Engineer: The surface this nanobody covers is a helix, a long loop and part of a strand on a DUF3343 domain-containing protein from Eubacteriales.

The target sequence is: MEYIITFESTSQAVQTERLLTDKGFKVRVMPLPSQINVGCGGCFRLEEQDLEGALRVLSDHQIGGIQVFQKTIVNKRTNYRLYPVNTQEEIEKDEE

The starting nanobody is: EVQLVESGGGLVQAGGSLRLSCVASGITLEDSDLAWYRQPPGNERDWVATIGGENTLYADSVKGRFTVSRDNAKNTLYLQMNSLEPEDTATYYCWDYDTDIWGQGTLVTVSS

A model of the two together, with the target as the first chain:
Amino acid sequence: MEYIITFESTSQAVQTERLLTDKGFKVRVMPLPSQINVGCGGCFRLEEQDLEGALRVLSDHQIGGIQVFQKTIVNKRTNYRLYPVNTQEEIEKDEE
Amino acid sequence: EVQLVESGGGLVQAGGSLRLSCVASGITLEDSDLAWYRQPPGNERDWVATIGGENTLYADSVKGRFTVSRDNAKNTLYLQMNSLEPEDTATYYCWDYDTDIWGQGTLVTVSS
């Protein structure tokens, strides 16, 4: 299962690539797929097993303004579905 | 089995232009996600540009000056570099996302 993390700027994407690769993640700055028309045009592609760890690193470094999409393939069609993850959601859990 | 071979580097004066080529074997570039990186002398490898499908993305430092393209018939990735500056001096590498294979690099030296 593949996921897409989008960024507000290419500068943010490049800085985040460095951060994540320093932590052992295999990510590289990629152009957004044509079906995704939000953000600055830069993204990372991640496998499912890396998503939680990567998002935790982003939260720990207060990297905001990201969105996550899940890549799905149905009847040979590639679709990108907004995946509901957010550092705000973790903050809300801590309030309980 | 999979190989990427860069060429076209050399010495060029500031303000000049150069076109780099990356010829692939063992993969078909048409469906590939590919990137150019560069490594300035004594420094880490920096991202330059990526082409994925028909979309491209550029580092801010090269935007407007560099253009990435591919010629599917020749299985070749290009980097057209215009308005070169001394800080563009580096060994330039092409990279394939799916295989995580790098080329051997081609040296570009920009003199004042």

How do they meet?

Analyst: Structures and outcomes alike are computed predictions for the interface, not measurements. Numbering runs sequentially along each chain, without an antibody scheme. The binder's framework meets the target's helix, around Val14, Glu17 and Arg18. Its CDR loops cover target Arg28 through Ser34 and reach Arg45 on the strand.

Engineer: Is the L29I+G52S variant predicted to be the better binder?

Analyst: Yes, predicted better, and it becomes the running best. In CDR2, binder Gly52 only grazes target Pro31, whereas serine rests against it and hydrogen-bonds to target Arg45. Binder position 29, in CDR1, has no lasting contact either way. The small hydroxyl side chain is the likelier contributor, though neither substitution is tried alone.

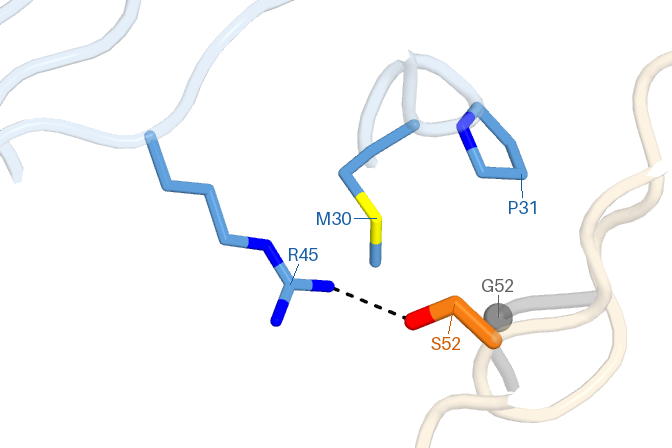
G52S near target Met30, Pro31 and Arg45, with the old side chain gray, the new one orange and target residues blue. These views use one predicted model apiece and draw its polar contacts as dashes; the text follows the consensus of the predictions, so the two can differ.

Engineer: Rate L57V+D100W: helps, hurts, or neutral?

Analyst: It helps in the prediction, and both carry forward. In CDR2, the shorter Val57 keeps leucine's contact with target Pro31 and trades Thr10 for Gly41. In CDR3, Asp100 meets only target Lys26, while tryptophan's broad ring also covers Val27 and Arg28. Binder Tyr37 gains a hydrogen bond to Arg28. Either substitution could account for the gain.

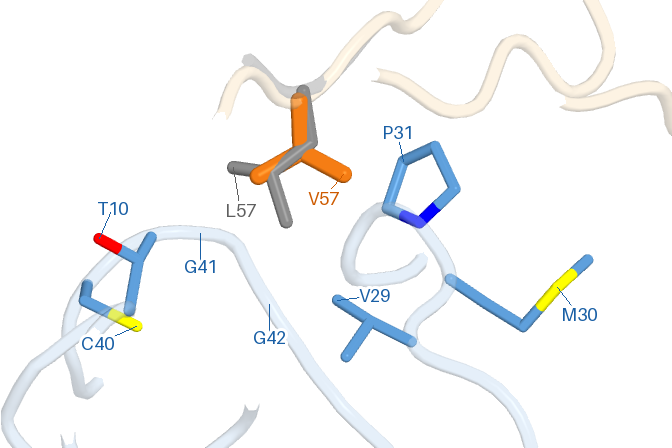
L57V near target Thr10, Pro31 and Gly41.

Engineer: How does predicted affinity change with T50A+T99S+W100D?

Analyst: It rises, making this the running best. In CDR2, Ala50 gives up threonine's hydrogen bond to the target's Val29 backbone but stays against Met30 and Pro31. Binder Trp47 now bonds to that backbone, and binder Tyr37 settles against target Glu17, so the smaller residue may let the framework sit closer. Position 99 in CDR3 has no steady contact before or after. The restored Asp100 only brushes target Lys26, so tryptophan's wider coverage appears dispensable.

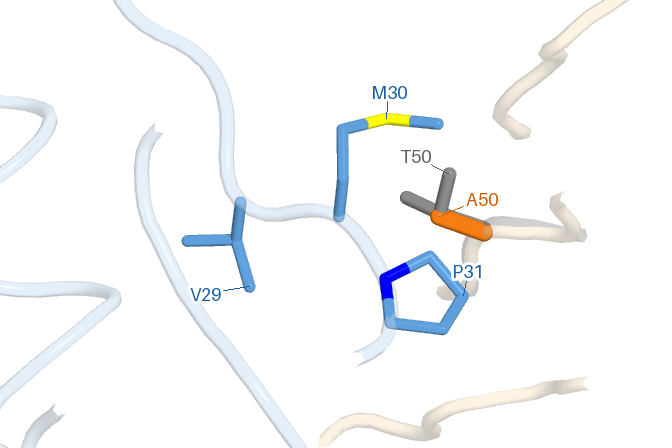
T50A beside target Val29, Met30 and Pro31.

Engineer: Could L34F+Y97L give the binder a tighter hold?

Analyst: No, a much looser predicted hold. Binder Tyr97, in CDR3, lies against target Met30 and Arg45; leucine loses Met30 and hardly reaches Arg45. An aromatic face suits both a methionine and arginine's flat charged group, which may explain the loss. Binder position 34, in CDR1, only skims Met30 either way.

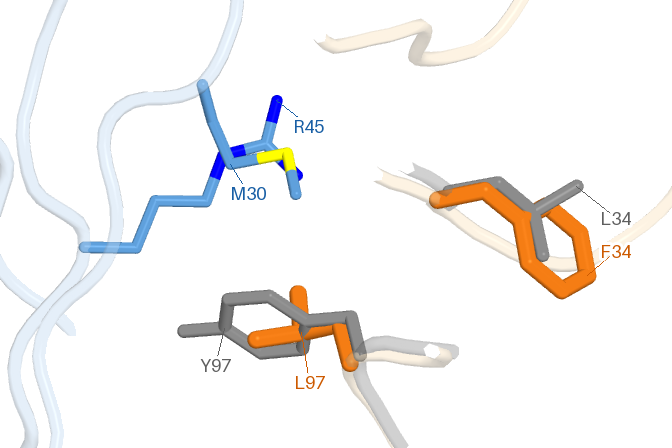
Y97L and L34F with target Met30 and Arg45.

Engineer: Does D33Y+V57L leave binding unchanged?

Analyst: No, predicted binding drops sharply. Binder Asp33, in CDR1, touches target Met30 and forms a salt bridge with Arg45. Tyrosine keeps Met30 but has no charge for the bridge, and binder Ser52 loses its bond to Arg45 too. Leu57 meets the same target residues as valine, so I suspect the lost charge.

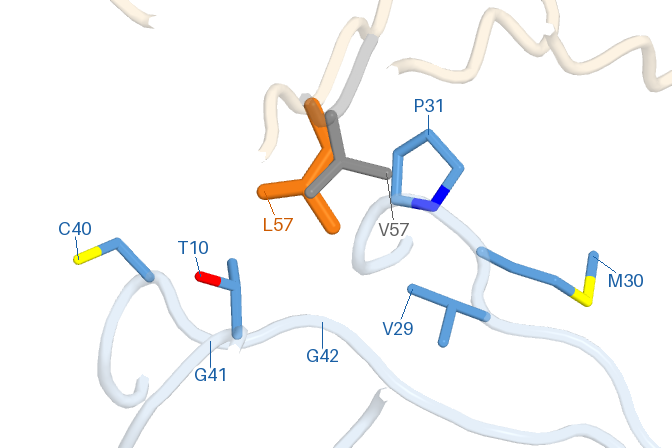
V57L with target Pro31, Gly41 and their neighbors.

Engineer: Is D33Y+T56A+V57L predicted to bind better?

Analyst: No, far worse. The model cannot place this binder with confidence, so there are no new contacts to read. It repeats the previous pair, again removing Arg45's acidic partner, and trims binder Thr56, a CDR2 residue at the fringe of target Pro31.

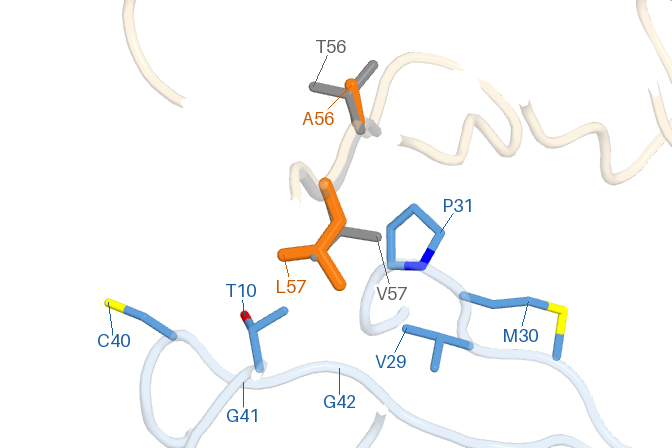
V57L and T56A near target Thr10, Pro31 and Gly41.

Engineer: Does D33Q+N55S+T56Y help, hurt, or do neither?

Analyst: It hurts badly in the prediction. Binder Gln33 keeps target Met30 and hydrogen-bonds to Arg45, but the salt bridge and Ser52's bond are gone. In CDR2, Asn55 touches target Pro31 and hydrogen-bonds to Ser34 and the Leu32 backbone; the shorter serine keeps only Pro31. Tyr56 stays peripheral. Either polar loss could matter.

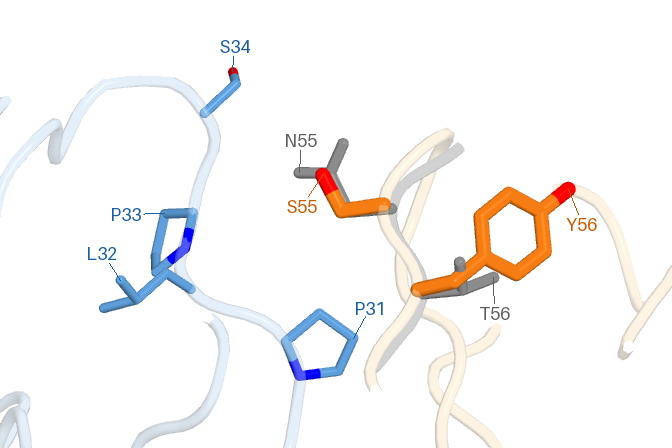
N55S and T56Y along target Pro31 to Ser34.

Engineer: Describe the change in predicted affinity from D33G+Y97H.

Analyst: It falls. Binder Gly33, lacking a side chain, is almost out of reach of target Met30 and Arg45. The smaller ring of His97 keeps Arg45 but loses Met30. A new salt bridge between binder Asp100 and target Lys26 apparently cannot compensate.

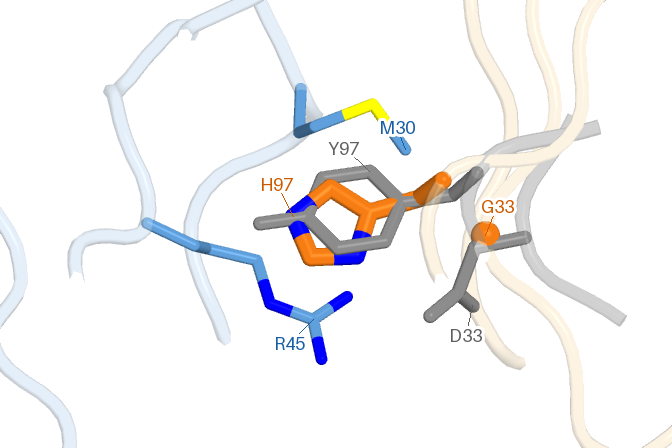
Y97H and D33G with target Met30 and Arg45.

Engineer: Could I51S+W95Y tighten the hold?

Analyst: No, the modelled hold is far looser. Binder position 51, in CDR2, has only glancing contacts before and after. In CDR3, Tyr95 lies against target Arg28 as tryptophan does. Binder Asp60 and Tyr97 gain hydrogen bonds, but the Tyr37–Glu17 packing, Trp47–Val29 bond and Ala50–Met30 contact, each binder to target, disappear. A smaller ring or a polar replacement for isoleucine may shift the seating.

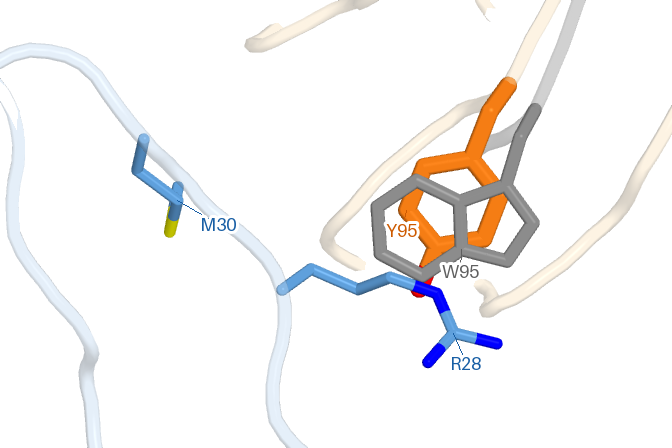
W95Y beside target Arg28 and Met30.

Engineer: Is binding unchanged by Y58V+Y97F?

Analyst: No, it is predicted to go down a long way. Binder Phe97, without the hydroxyl, keeps target Arg45 but loses Met30. Position 58, in CDR2, scarcely meets target Thr10 with either side chain, and binder Asp60 gains hydrogen bonds to Thr10. Tyr58 might support the binder's own structure, but the pair leaves the cause open.

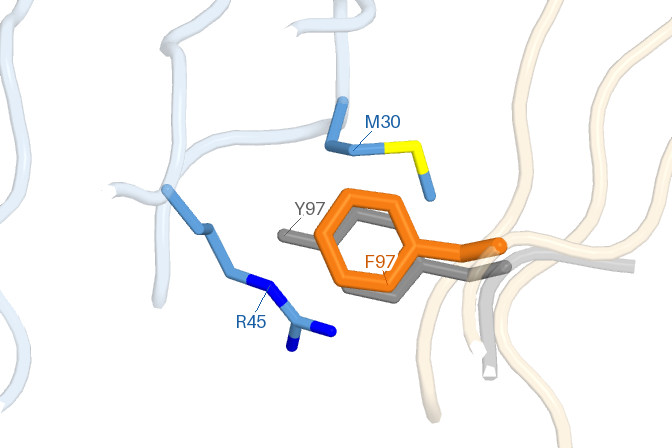
Y97F with target Met30 and Arg45.

Engineer: Is Y58H+D100L predicted to be the better binder?

Analyst: No, much worse. Binder His58 remains marginal to target Thr10, and the nonpolar Leu100 loses aspartate's slight touch on Lys26. Binder Asp60 bonds to Thr10 and Tyr97 reaches target Arg28, but the Tyr37, Trp47 and Ala50 contacts lost in round nine go again. That suggests an indirect shift in seating.

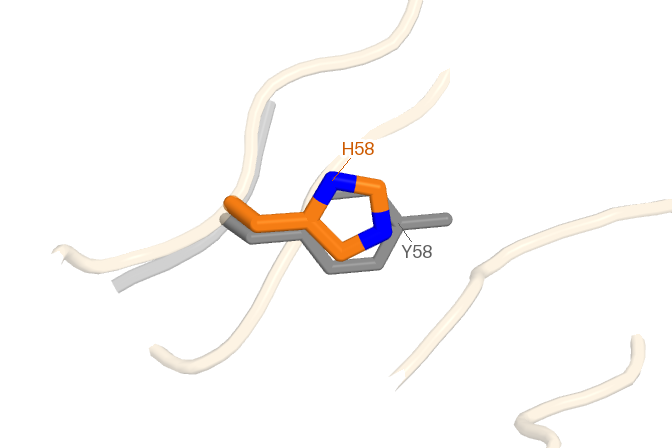
Y58H, with no target residue close enough to be drawn.

Engineer: How would you rate N55S+Y97G?

Analyst: It hurts predicted binding. Binder Ser55 again lacks the bonds to target Leu32 and Ser34, and Gly97 makes no lasting contact. Binder Val57 and Trp95 pick up target Met30, and Asp100 pairs with Lys26, perhaps cushioning the loss.

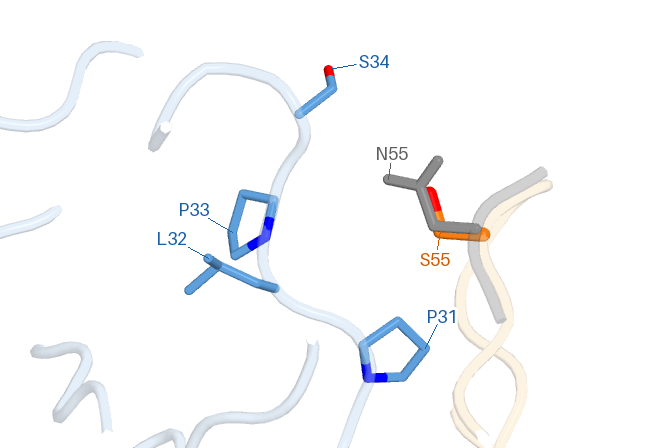
N55S along target Pro31 to Ser34.

Engineer: What happens to predicted affinity with V57P+D100E?

Analyst: It falls steeply, and no reliable binding arrangement emerges. Proline replaces the binder valine that meets target Pro31 and Gly41, and its constrained backbone could distort CDR2. Glutamate lengthens the acid near target Lys26. Without contacts, the cause remains a guess.

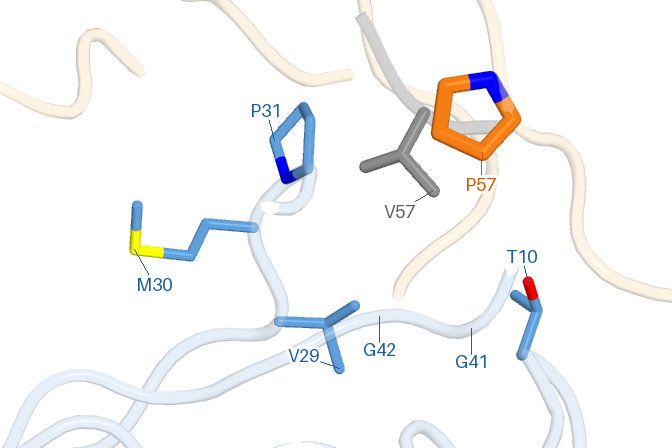
V57P near target Thr10, Pro31 and Gly41.

Engineer: Could L34I+T56F+D100E grip more tightly?

Analyst: No, the predicted grip is looser. The longer binder Glu100 makes a salt bridge with target Lys26, but Ser52 loses its bond to target Arg45. Binder Ile34 and Phe56, like their predecessors, only graze target Met30 and Pro31, respectively. An added charge pair at the edge seems insufficient.

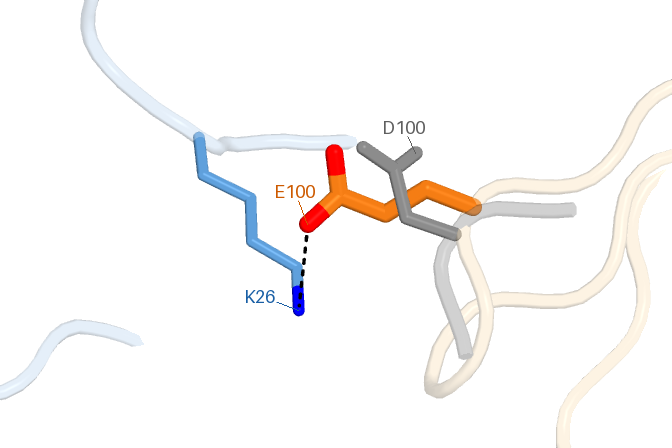
D100E beside target Lys26.

Engineer: Does D33Y+Y58V leave binding as it is?

Analyst: No, computed binding goes down heavily. Binder Tyr33 touches target Met30 and Arg45 and even hydrogen-bonds to the arginine, but cannot form the salt bridge. Val58 stays marginal to target Thr10. Binder Asp60 gains bonds to Thr10 while the same Tyr37, Trp47 and Ala50 contacts vanish. As with glutamine, a neutral bond may be a poor replacement for the charge.

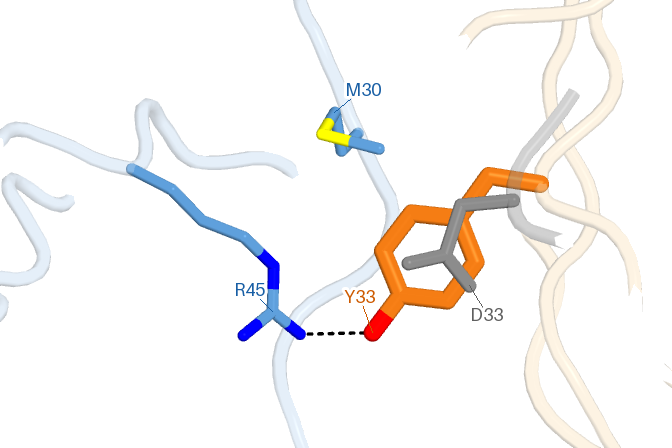
D33Y with target Met30 and Arg45.

Engineer: Is N55Y+A59G predicted to bind better?

Analyst: No, far worse. Binder Tyr55 leans on target Ser34 but loses Pro31 and asparagine's hydrogen bonds. Position 59, in CDR2, stays at the fringe of target Thr10. Binder Asp60 gains a bond to target Ser11, while binder Glu44 comes near target Asp22, where like charges may repel.

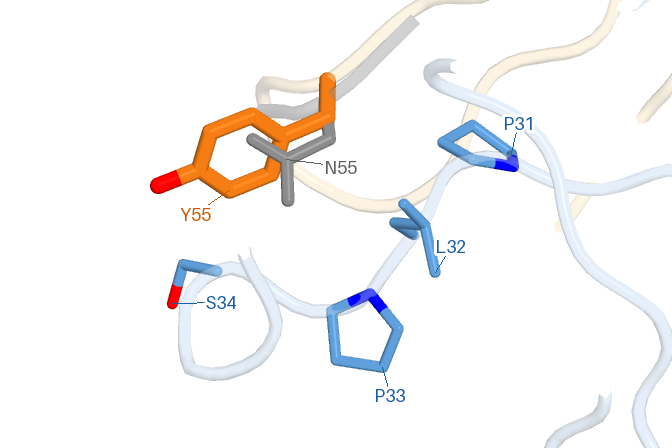
N55Y along target Pro31 to Ser34.

Engineer: Rate L34W+Y97F: helps, hurts, or neutral?

Analyst: It hurts greatly in the model. Here binder Phe97 keeps both target Met30 and Arg45, Trp34 hardly reaches Met30, and Trp95 gains contact with it. Binder Ser52 loses its bond to Arg45. Those changes hardly explain so large a drop; the bulky tryptophan might crowd the binder's interior.

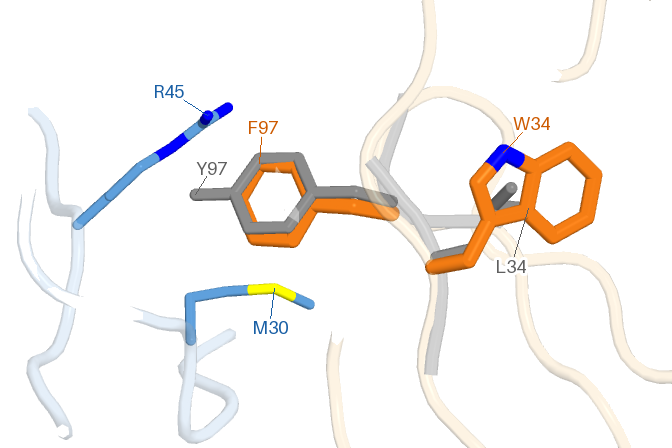
Y97F and L34W with target Met30 and Arg45.

Engineer: Describe the change in predicted affinity from L34M+N55W.

Analyst: It falls a great deal. Binder Met34, like leucine, only skims target Met30. Trp55 behaves like tyrosine there, resting on target Ser34 without the Pro31 contact or the hydrogen bonds. Asparagine's compact amide, both donor and acceptor, seems to fit this loop better than a ring.

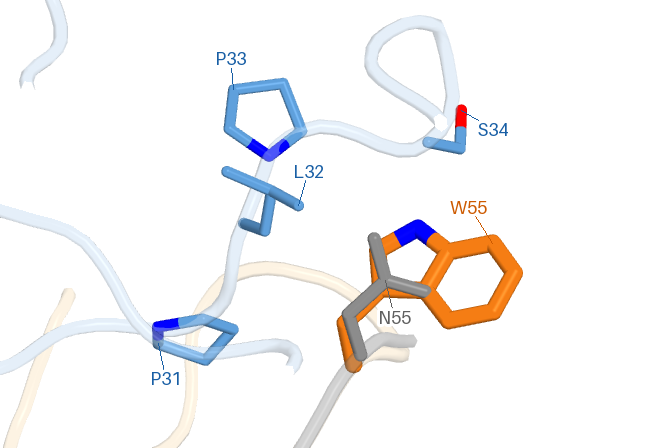
N55W along target Pro31 to Ser34.

Engineer: Could Y58D+Y97V give a tighter hold?

Analyst: No, a far looser one is predicted. The short binder Val97 keeps target Met30 but loses Arg45, and Asp58 remains peripheral to Thr10. Binder Asp60 gains a bond to Thr10, but Tyr37 no longer presses against target Glu17, nor Asn55 against Pro31. Losing either tyrosine could be responsible.

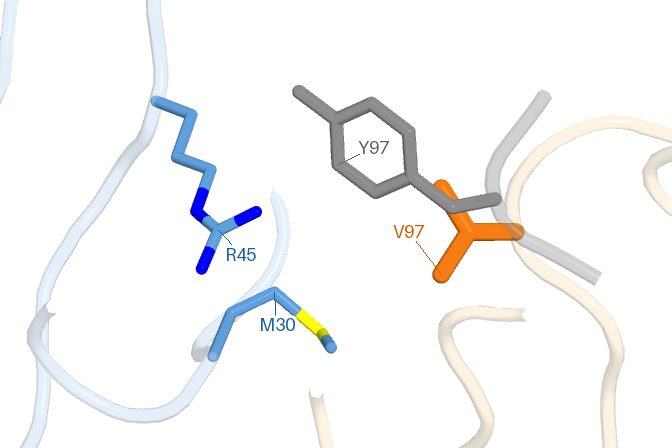
Y97V with target Met30 and Arg45.

Engineer: Which design comes out best overall?

Analyst: The one from round three, carrying L29I+T50A+G52S+L57V+T99S. It is predicted to bind far better than the start, with a confidently modelled interface.

Its sequence is: EVQLVESGGGLVQAGGSLRLSCVASGITIEDSDLAWYRQPPGNERDWVAAISGENTVYADSVKGRFTVSRDNAKNTLYLQMNSLEPEDTATYYCWDYDSDIWGQGTLVTVSS

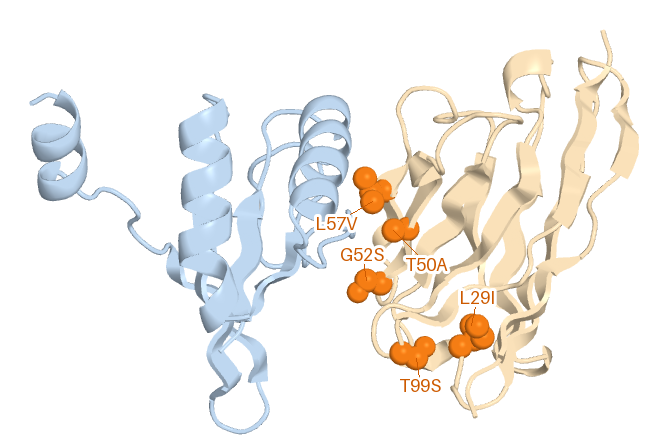
The whole final complex, with the target pale blue, the binder pale orange and side chains that differ from the start as orange spheres.

Engineer: So what does this target want from a binder?

Analyst: The predictions favor an acid at binder position 33 and a small hydroxyl at 52 for target Arg45, with Tyr97 spanning that arginine and Met30. Around target Pro31 they favor compact nonpolar residues, Ala50 and Val57, plus Asn55 to hydrogen-bond with Ser34 and the Leu32 backbone.

Binder Trp95 and Tyr37 cover target Arg28, with Tyr37 also bonding to Glu17. Binder Trp47 lies over target Thr10, Val14 and Val29, and binder Glu44 and Asp46 pair with target Arg18, though these framework positions are never varied.

The predictions argue against removing the charge at 33, shortening or enlarging Asn55, replacing Tyr97, or putting proline at 57. Variants changing binder Leu34, Thr56 or Tyr58 also lose, although these residues scarcely meet the target. Substitutions always come in groups, so each preference is an inference. Extra bonds to target Lys26 or Thr10 do not rescue predicted binding, and keeping the contacts around Met30, Pro31 and Arg45 appears to matter more.